Side-chain changes in a minibinder against toxin RelE2

A tryptophan on a strand of toxin RelE2 is the only aromatic residue in an otherwise helical site, where aliphatic side chains lie among charged ones. The binder is a helical miniprotein of 66 residues that meets this site mainly through its third helix.

Target sequence: MPELEWLALARADLLAIVDYISDDNPDAAQRVKDDIEVKVAKLLDFPKMGRPGRIEGTRELVVWANYIIVYQEDAFSVQILRVLHAAQQWPPSH

Starting binder sequence: DDDEEVDRLFKELRRLAKLPAKGEPPATFEELEAVAEKMKAVARAPSPRSRRRLRIARIYLDIFRQ

A model of the two together, with the target as the first chain:
């Protein structure tokens, strides 16, 4: 079974999302965090469930229509690269 | 209790959770946990604002443990 790895930048992305929401609604922030983690965990069972990503070699899983999990997978690991709000520019220009 | 100290510790927690500056090591889970424990200790009868910050701190720890 592949190992789940959160890259530091992806963890920072998730923290930023939670931080943005939680100023007004900590319960909503918790729900978003939990749903993203549930969907990410399913990638261990179904690594190709996300669509092919905009950057070659990556895949993208949409959560809540508002969030995109950018990841890579191989036989040994699923690596979470980024967690983006759907309105964010991706790939970045700089 | 001391809402100002809770706010200060919360700012420290957010700083530790962000990506480190170039050349600096990332914070450890233990460092974040220590700050969160100080927040709990200071907030014996927390205001609604401080209760919210304690709740958010727990979410941060859960994410960082990933």
């Amino acid at each position: 079974m592949p190992e789940l790895e959160w890259l530091a930048l992806a963890r920072a992305d998730l923290l930023a999302i939670v931080d943005y929401i939680s100023d007004d609604n900590p319960d909503a922030a918790q729900r978003v965090k939990d749903d993203i983690e549930v969907k990410v965990a399913k990638l261990l069972d179904f690594p190709k469930m996300g669509r092919p990503g905009r950057i070659e070699g990556t895949r993208e899983l949409v959560v809540w229509a508002n969030y995109i999990i950018v990841y890579q997978e191989d036989a040994f690991s699923v690596q979470i690269l980024r967690v983006l709000h759907a309105a964010q520019q991706w790939p970045p220009s700089h | 209790d001391d809402d100002e100290e809770v706010d200060r510790l919360f700012k420290e927690l957010r700083r530790l959770a962000k990506l480190p500056a170039k050349g600096e090591p990332p914070a450890t889970f233990e460092e974040l946990e220590a700050v969160a424990e100080k927040m709990k200790a200071v907030a014996r009868a927390p205001s609604p604002r401080s209760r919210r910050r304690l709740r958010i701190a727990r979410i941060y720890l859960d994410i960082f443990r990933q």

All structures and effects on binding are computed from a predictive model's assessment of the interface, and none is measured. Each round makes one or two changes to the parent, the best binder up to that point.

Round 1 tests L19K/D62N. Binder L19, in a loop, rests on target A8, L9 and A12, while binder D62 forms a salt bridge with target K33. The predicted effect on binding is a reduction, and the parent stays. The variant cannot be placed reliably on the target. Losing either the nonpolar contact or the charge pair could be responsible.

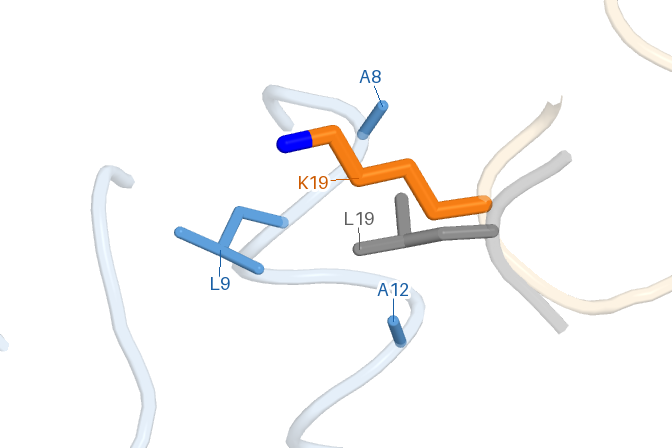
L19K near target A8, L9 and A12, with the old side chain gray, the new one orange and target residues blue. Each close-up shows one of several predicted models, with close polar atoms joined by dashes; the text counts only contacts that most of the models share.

Round 2 makes I63D in helix 3, where the isoleucine touches target L14, L15, V18 and K33. Following this change, predicted binding is reduced, and the parent stays. No dependable binding geometry emerges, probably because burying a carboxylate against this hydrophobic patch is costly.

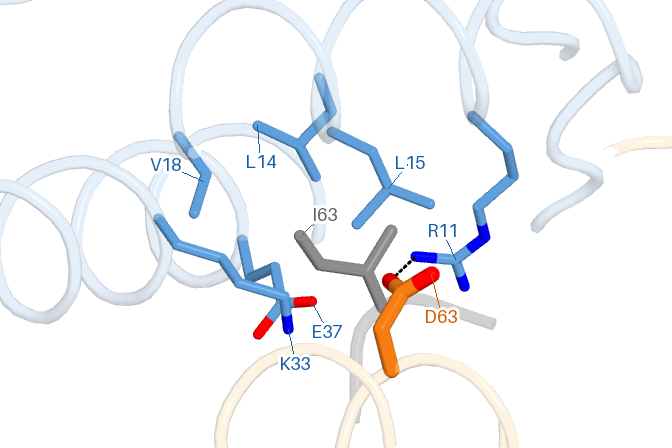
I63D among target L14, L15, V18 and K33.

Round 3 tests I56H/I59L. Binder I56 lies against target S22, and binder I59 against target V18, Q30 and K33. With both in place, modelled binding stays about level, and neither is kept. The histidine adds a hydrogen bond to target D19 and the leucine reaches target A29, but binder D62 loses its salt bridge. These gains and losses may cancel.

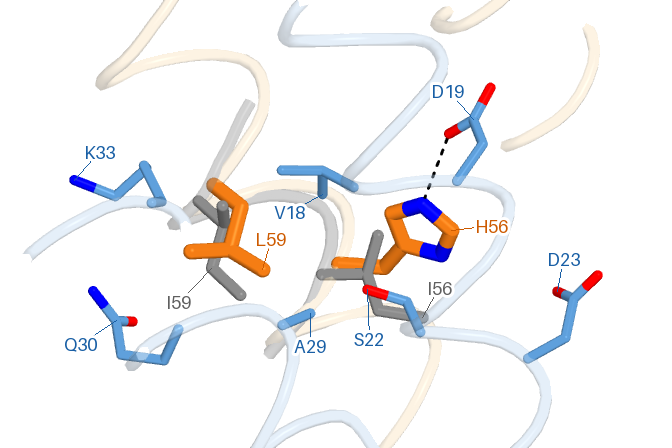
I56H/I59L with target V18, D19, S22, A29, Q30 and K33.

Round 4 makes D62R, reversing the charge that pairs with target K33. Built into the parent, it loosens predicted binding and is dropped. The complex is too uncertain for contacts to be read, but repulsion between arginine and lysine is a plausible cause.

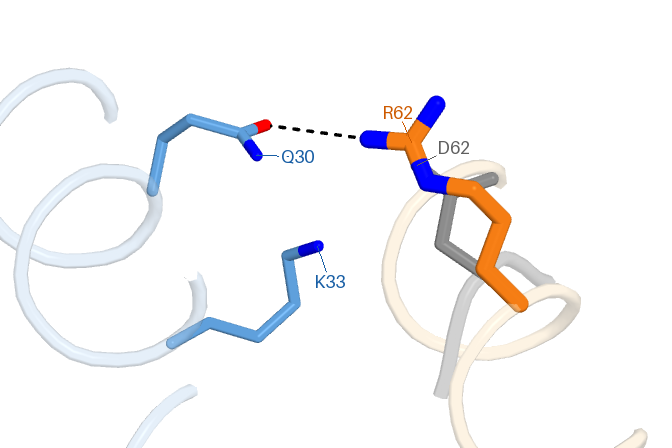
D62R beside target Q30 and K33.

Round 5 makes I59M, replacing the isoleucine that meets target V18, Q30 and K33. The computed effect on binding is an improvement, and this design becomes the parent. Methionine keeps those partners and adds target A29, while binder Q66 gains packing against target R11. Leucine also reaches A29 in round 3, so the benefit may lie in how the longer, flexible chain fits, although the accompanying I56H clouds that comparison.

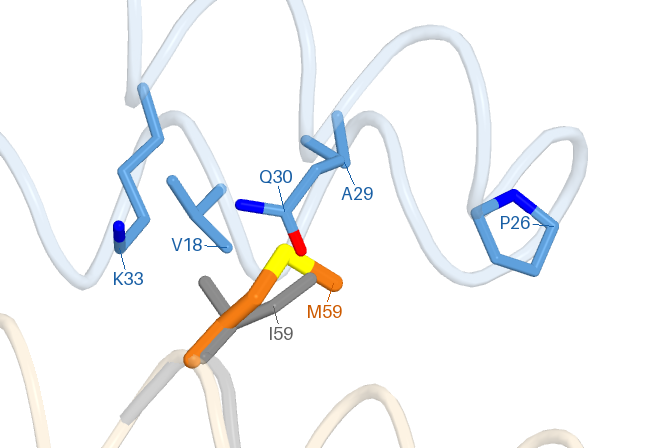
I59M with target V18, A29, Q30 and K33.

Round 6 makes Q66N at the binder's C-terminus. The glutamine hydrogen-bonds to target W6 and E37, lies against W6 and R11, and has a backbone hydrogen bond to R11. After the change, predicted binding is enhanced, and Q66N is carried forward. Asparagine retains everything except the hydrogen bond to W6. The shorter amide may be easier to hold in place, but the contacts alone do not explain the gain.

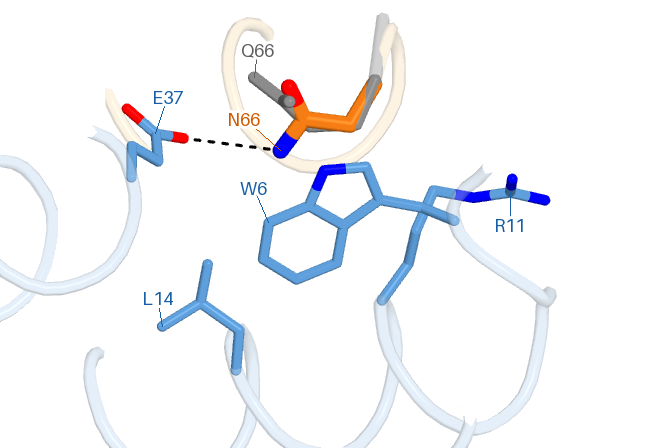
Q66N with target W6, R11 and E37.

Round 7 tests D62H/F64Y. Binder D62 pairs with target K33, and binder F64 only grazes target R11. Expected binding holds roughly steady, and the parent stays. Histidine trades the salt bridge for a hydrogen bond to target E37, tyrosine remains peripheral, and binder R55 gains packing against target D27. The new contacts may make up for the lost charge pair.

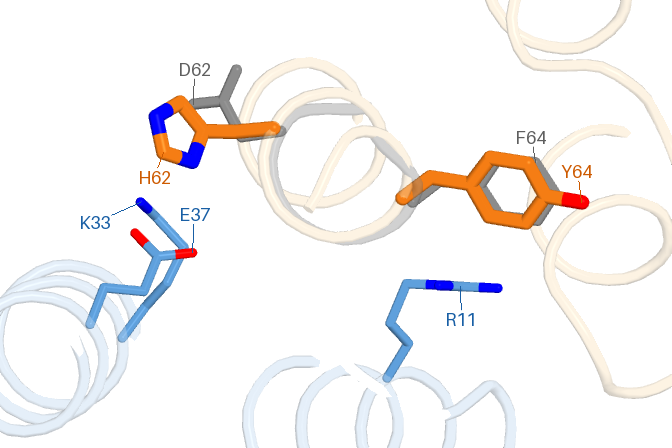
D62H/F64Y with target R11, K33 and E37.

Round 8 tests R52K/D62E. Binder R52 touches target P26 and hydrogen-bonds to the backbone of target D23, while binder D62 pairs with target K33. Introduced together, the changes preserve predicted binding and are not kept. Those interactions survive with some extra packing, as suits changes that conserve charge. The glutamate also comes close to the like charge of target E37, which may offset any benefit.

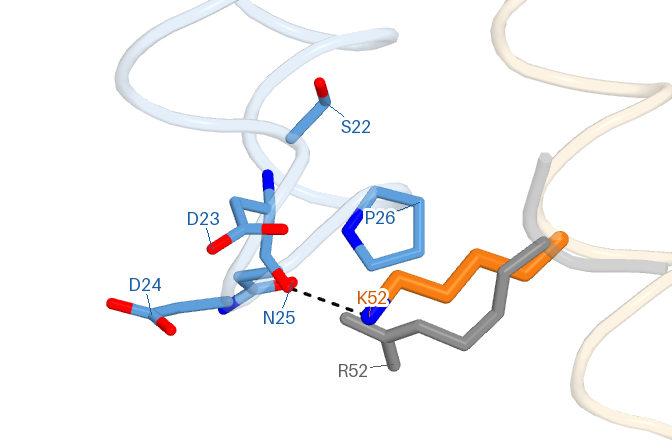
R52K near target D23 and P26.

Round 9 makes F64I, replacing the ring that brushes target R11. Judged against the parent, the modelled effect is neutral, and the change is set aside. Isoleucine settles against target L15, but this edge position seems to contribute little.

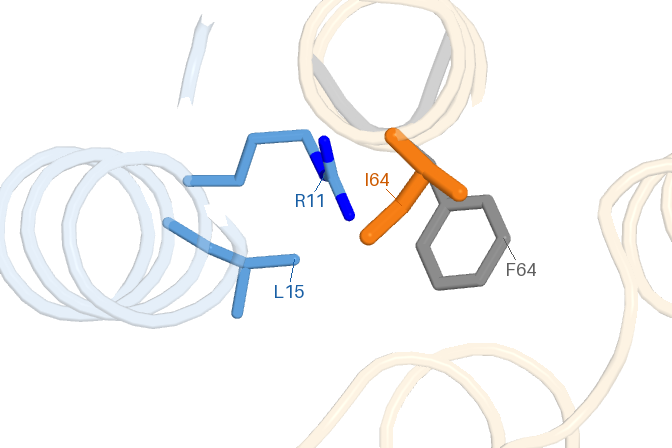
F64I with target R11 and L15.

Round 10 tests F29A/V35L in helix 2, where neither residue has a lasting contact with the target. Following these changes, predicted binding is stronger, and both enter the parent. The new residues also stay off the target. Binder D62 gains packing against target K33, and binder R52 loses its hydrogen bond to target D23. An indirect effect through the binder's fold is possible, and neither change can be credited alone.

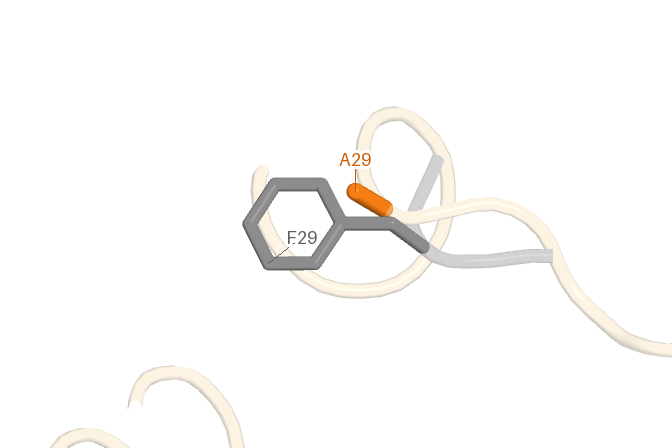
F29A, with no target residue near enough to draw.

Round 11 makes Y60F in helix 3. The tyrosine lies against target L15 and D19 and hydrogen-bonds to the latter. With phenylalanine in place, computed binding falls sharply, and the parent stays. The ring keeps its packing and also touches target V18, but the hydrogen bond is gone, which may be what costs this particular parent.

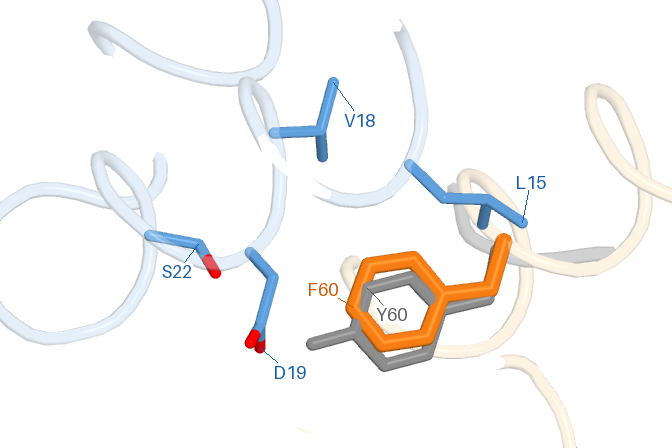
Y60F with target L15, V18 and D19.

Round 12 tests A36L/Y60F, combining the same tyrosine replacement with a change at a helix 2 alanine that has no steady target partner. The pair tightens predicted binding and is carried forward. Binder F60 lies against target L15 and D19, again without the hydrogen bond, so that bond is not indispensable. The contrast with round 11 points to A36L, although the leucine does not engage the target. It may adjust the binder's internal packing to suit phenylalanine, but the contacts do not explain the reversal.

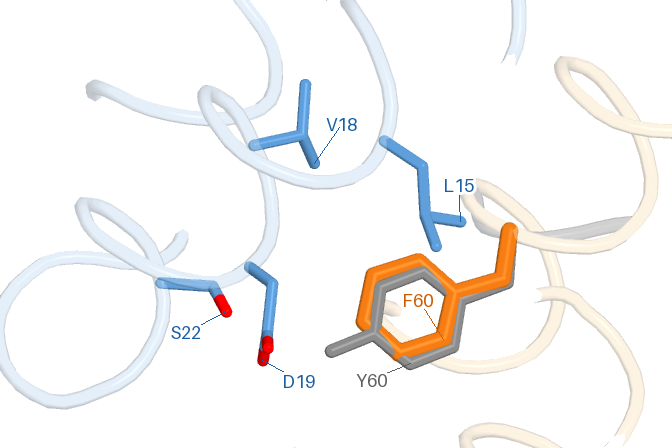
Y60F in the A36L/Y60F variant, with target L15, V18 and D19.

Round 13 tests R44P/R51Q, at loop and helix 3 arginines that lack stable target contacts. The predicted effect is neutral, and the parent stays. Neither replacement engages the target, and binder K18 loses its contact with target L15 at little apparent cost.

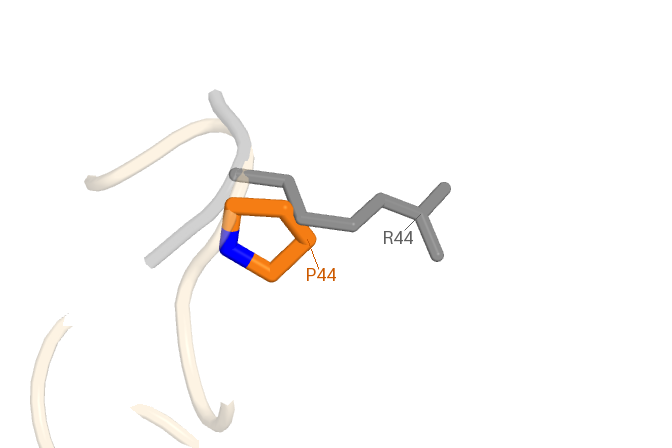
R44P, with no target residue in range.

Round 14 tests D7A/K40E, in helices 1 and 2, again at residues without persistent target contacts. After these changes, modelled binding is greatly reduced, and both are dropped. Binder K18 gains a salt bridge to target D19, while binder L19 loses contact with target A8. The changed residues remain off the interface, so disturbed charge interactions within the binder are one possible cause.

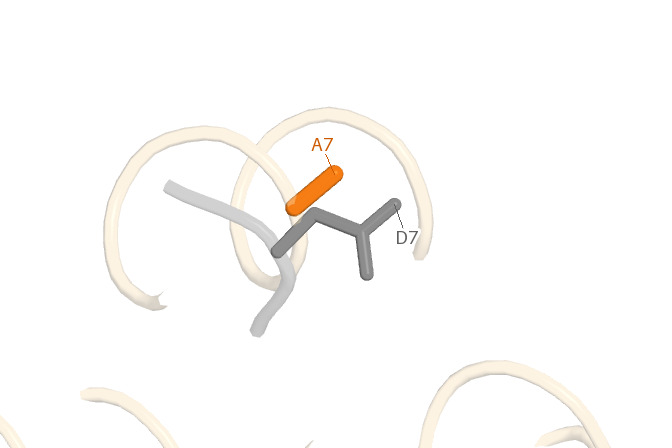
D7A, with no target residue nearby.

Round 15 makes N66T, replacing the asparagine that touches target W6 and R11 and hydrogen-bonds to target E37. With threonine in place, predicted binding falls, and the parent stays. Only the W6 contact remains, suggesting that the short, branched side chain cannot reach the amide's other partners.

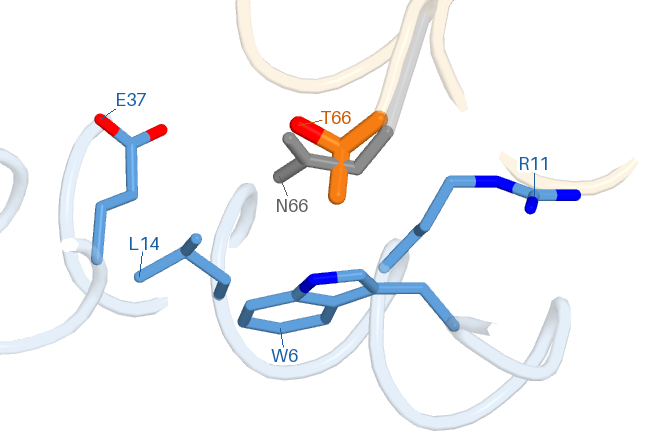
N66T with target W6, R11 and E37.

Round 16 tests A34S/K40E, both in helix 2 and without regular target partners. Added to the parent, the pair leaves expected binding about the same and is not kept. Neither residue gains a contact, and binder K18 slips off target L15. K40E is tolerated here, which suggests that the loss in round 14 involves D7A, alone or in combination.

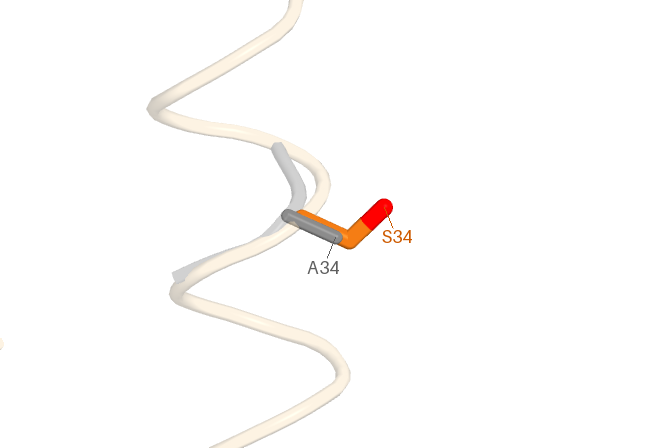
A34S, with no target residue close enough to show.

Round 17 makes E24V at a loop glutamate with no consistent target contact. The computed effect on binding is neutral, and the parent stays. Valine finds no partner either, which probably explains the indifference.

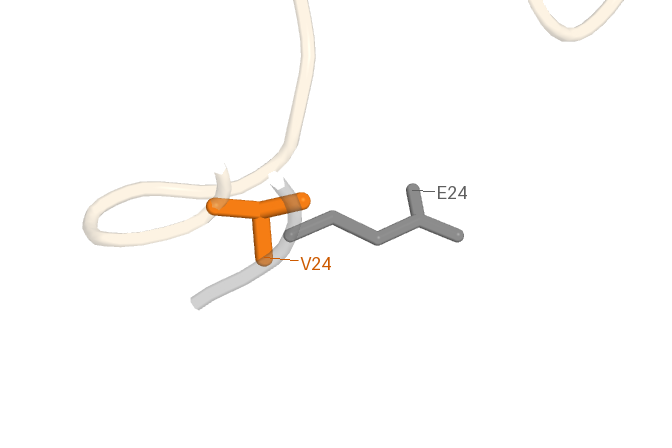
E24V, with no target residue in range.

Round 18 tests R44P/L54V, at loop and helix 3 positions outside the interface. Following these changes, predicted binding is essentially unaltered, and neither is kept. Both new residues stay clear of the target, and the fold appears to accommodate them.

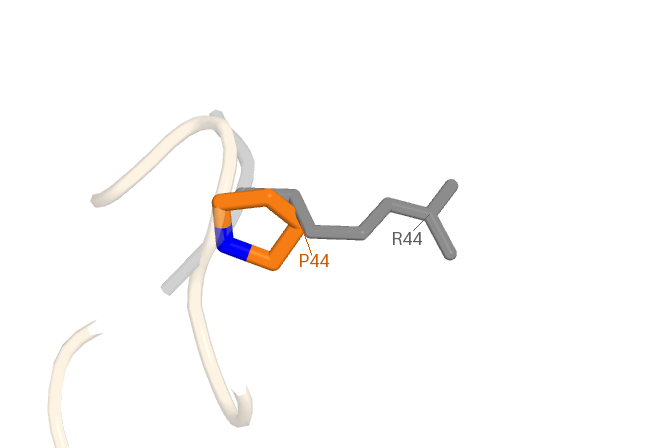
R44P in the R44P/L54V variant, with no target residue nearby.

The best design is the one from round 12, carrying F29A/V35L/A36L/I59M/Y60F/Q66N. It is predicted to bind far better than the starting design, and its interface is modelled with confidence.

Final binder sequence: DDDEEVDRLFKELRRLAKLPAKGEPPATAEELEALLEKMKAVARAPSPRSRRRLRIARMFLDIFRN

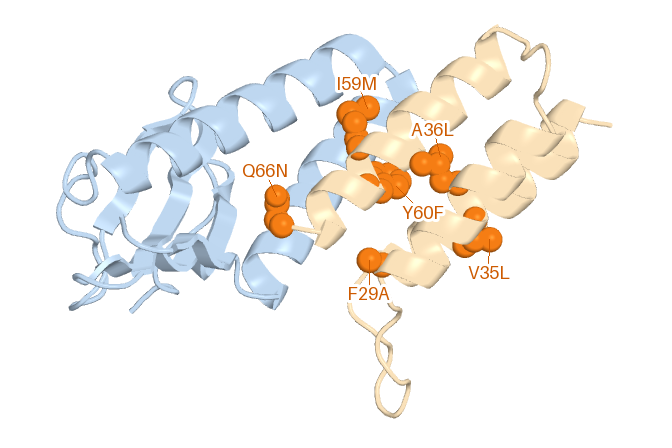
The final complex, with the target pale blue, the binder pale orange and side chains that differ from the start as orange spheres.

The predictions favor a hydrophobic face on helix 3, with I63 on target L14, L15 and V18, a flexible methionine at 59 spanning target V18, A29, Q30 and K33, and an aromatic ring at 60 over target L15 and D19. Phenylalanine serves there only alongside A36L, and otherwise tyrosine is preferred. At binder position 66 they favor a short amide that reaches target W6, R11 and E37. Around this core, the best model pairs binder R14, R55 and D62 with target D19, D27 and K33, respectively, and rests binder L19 on target A8 and A12, although R14 and R55 are never varied. Helix 2 also appears to matter without touching the target. The predictions disfavor aspartate at binder position 63, arginine at 62, threonine at 66, and the combinations L19K/D62N and D7A/K40E.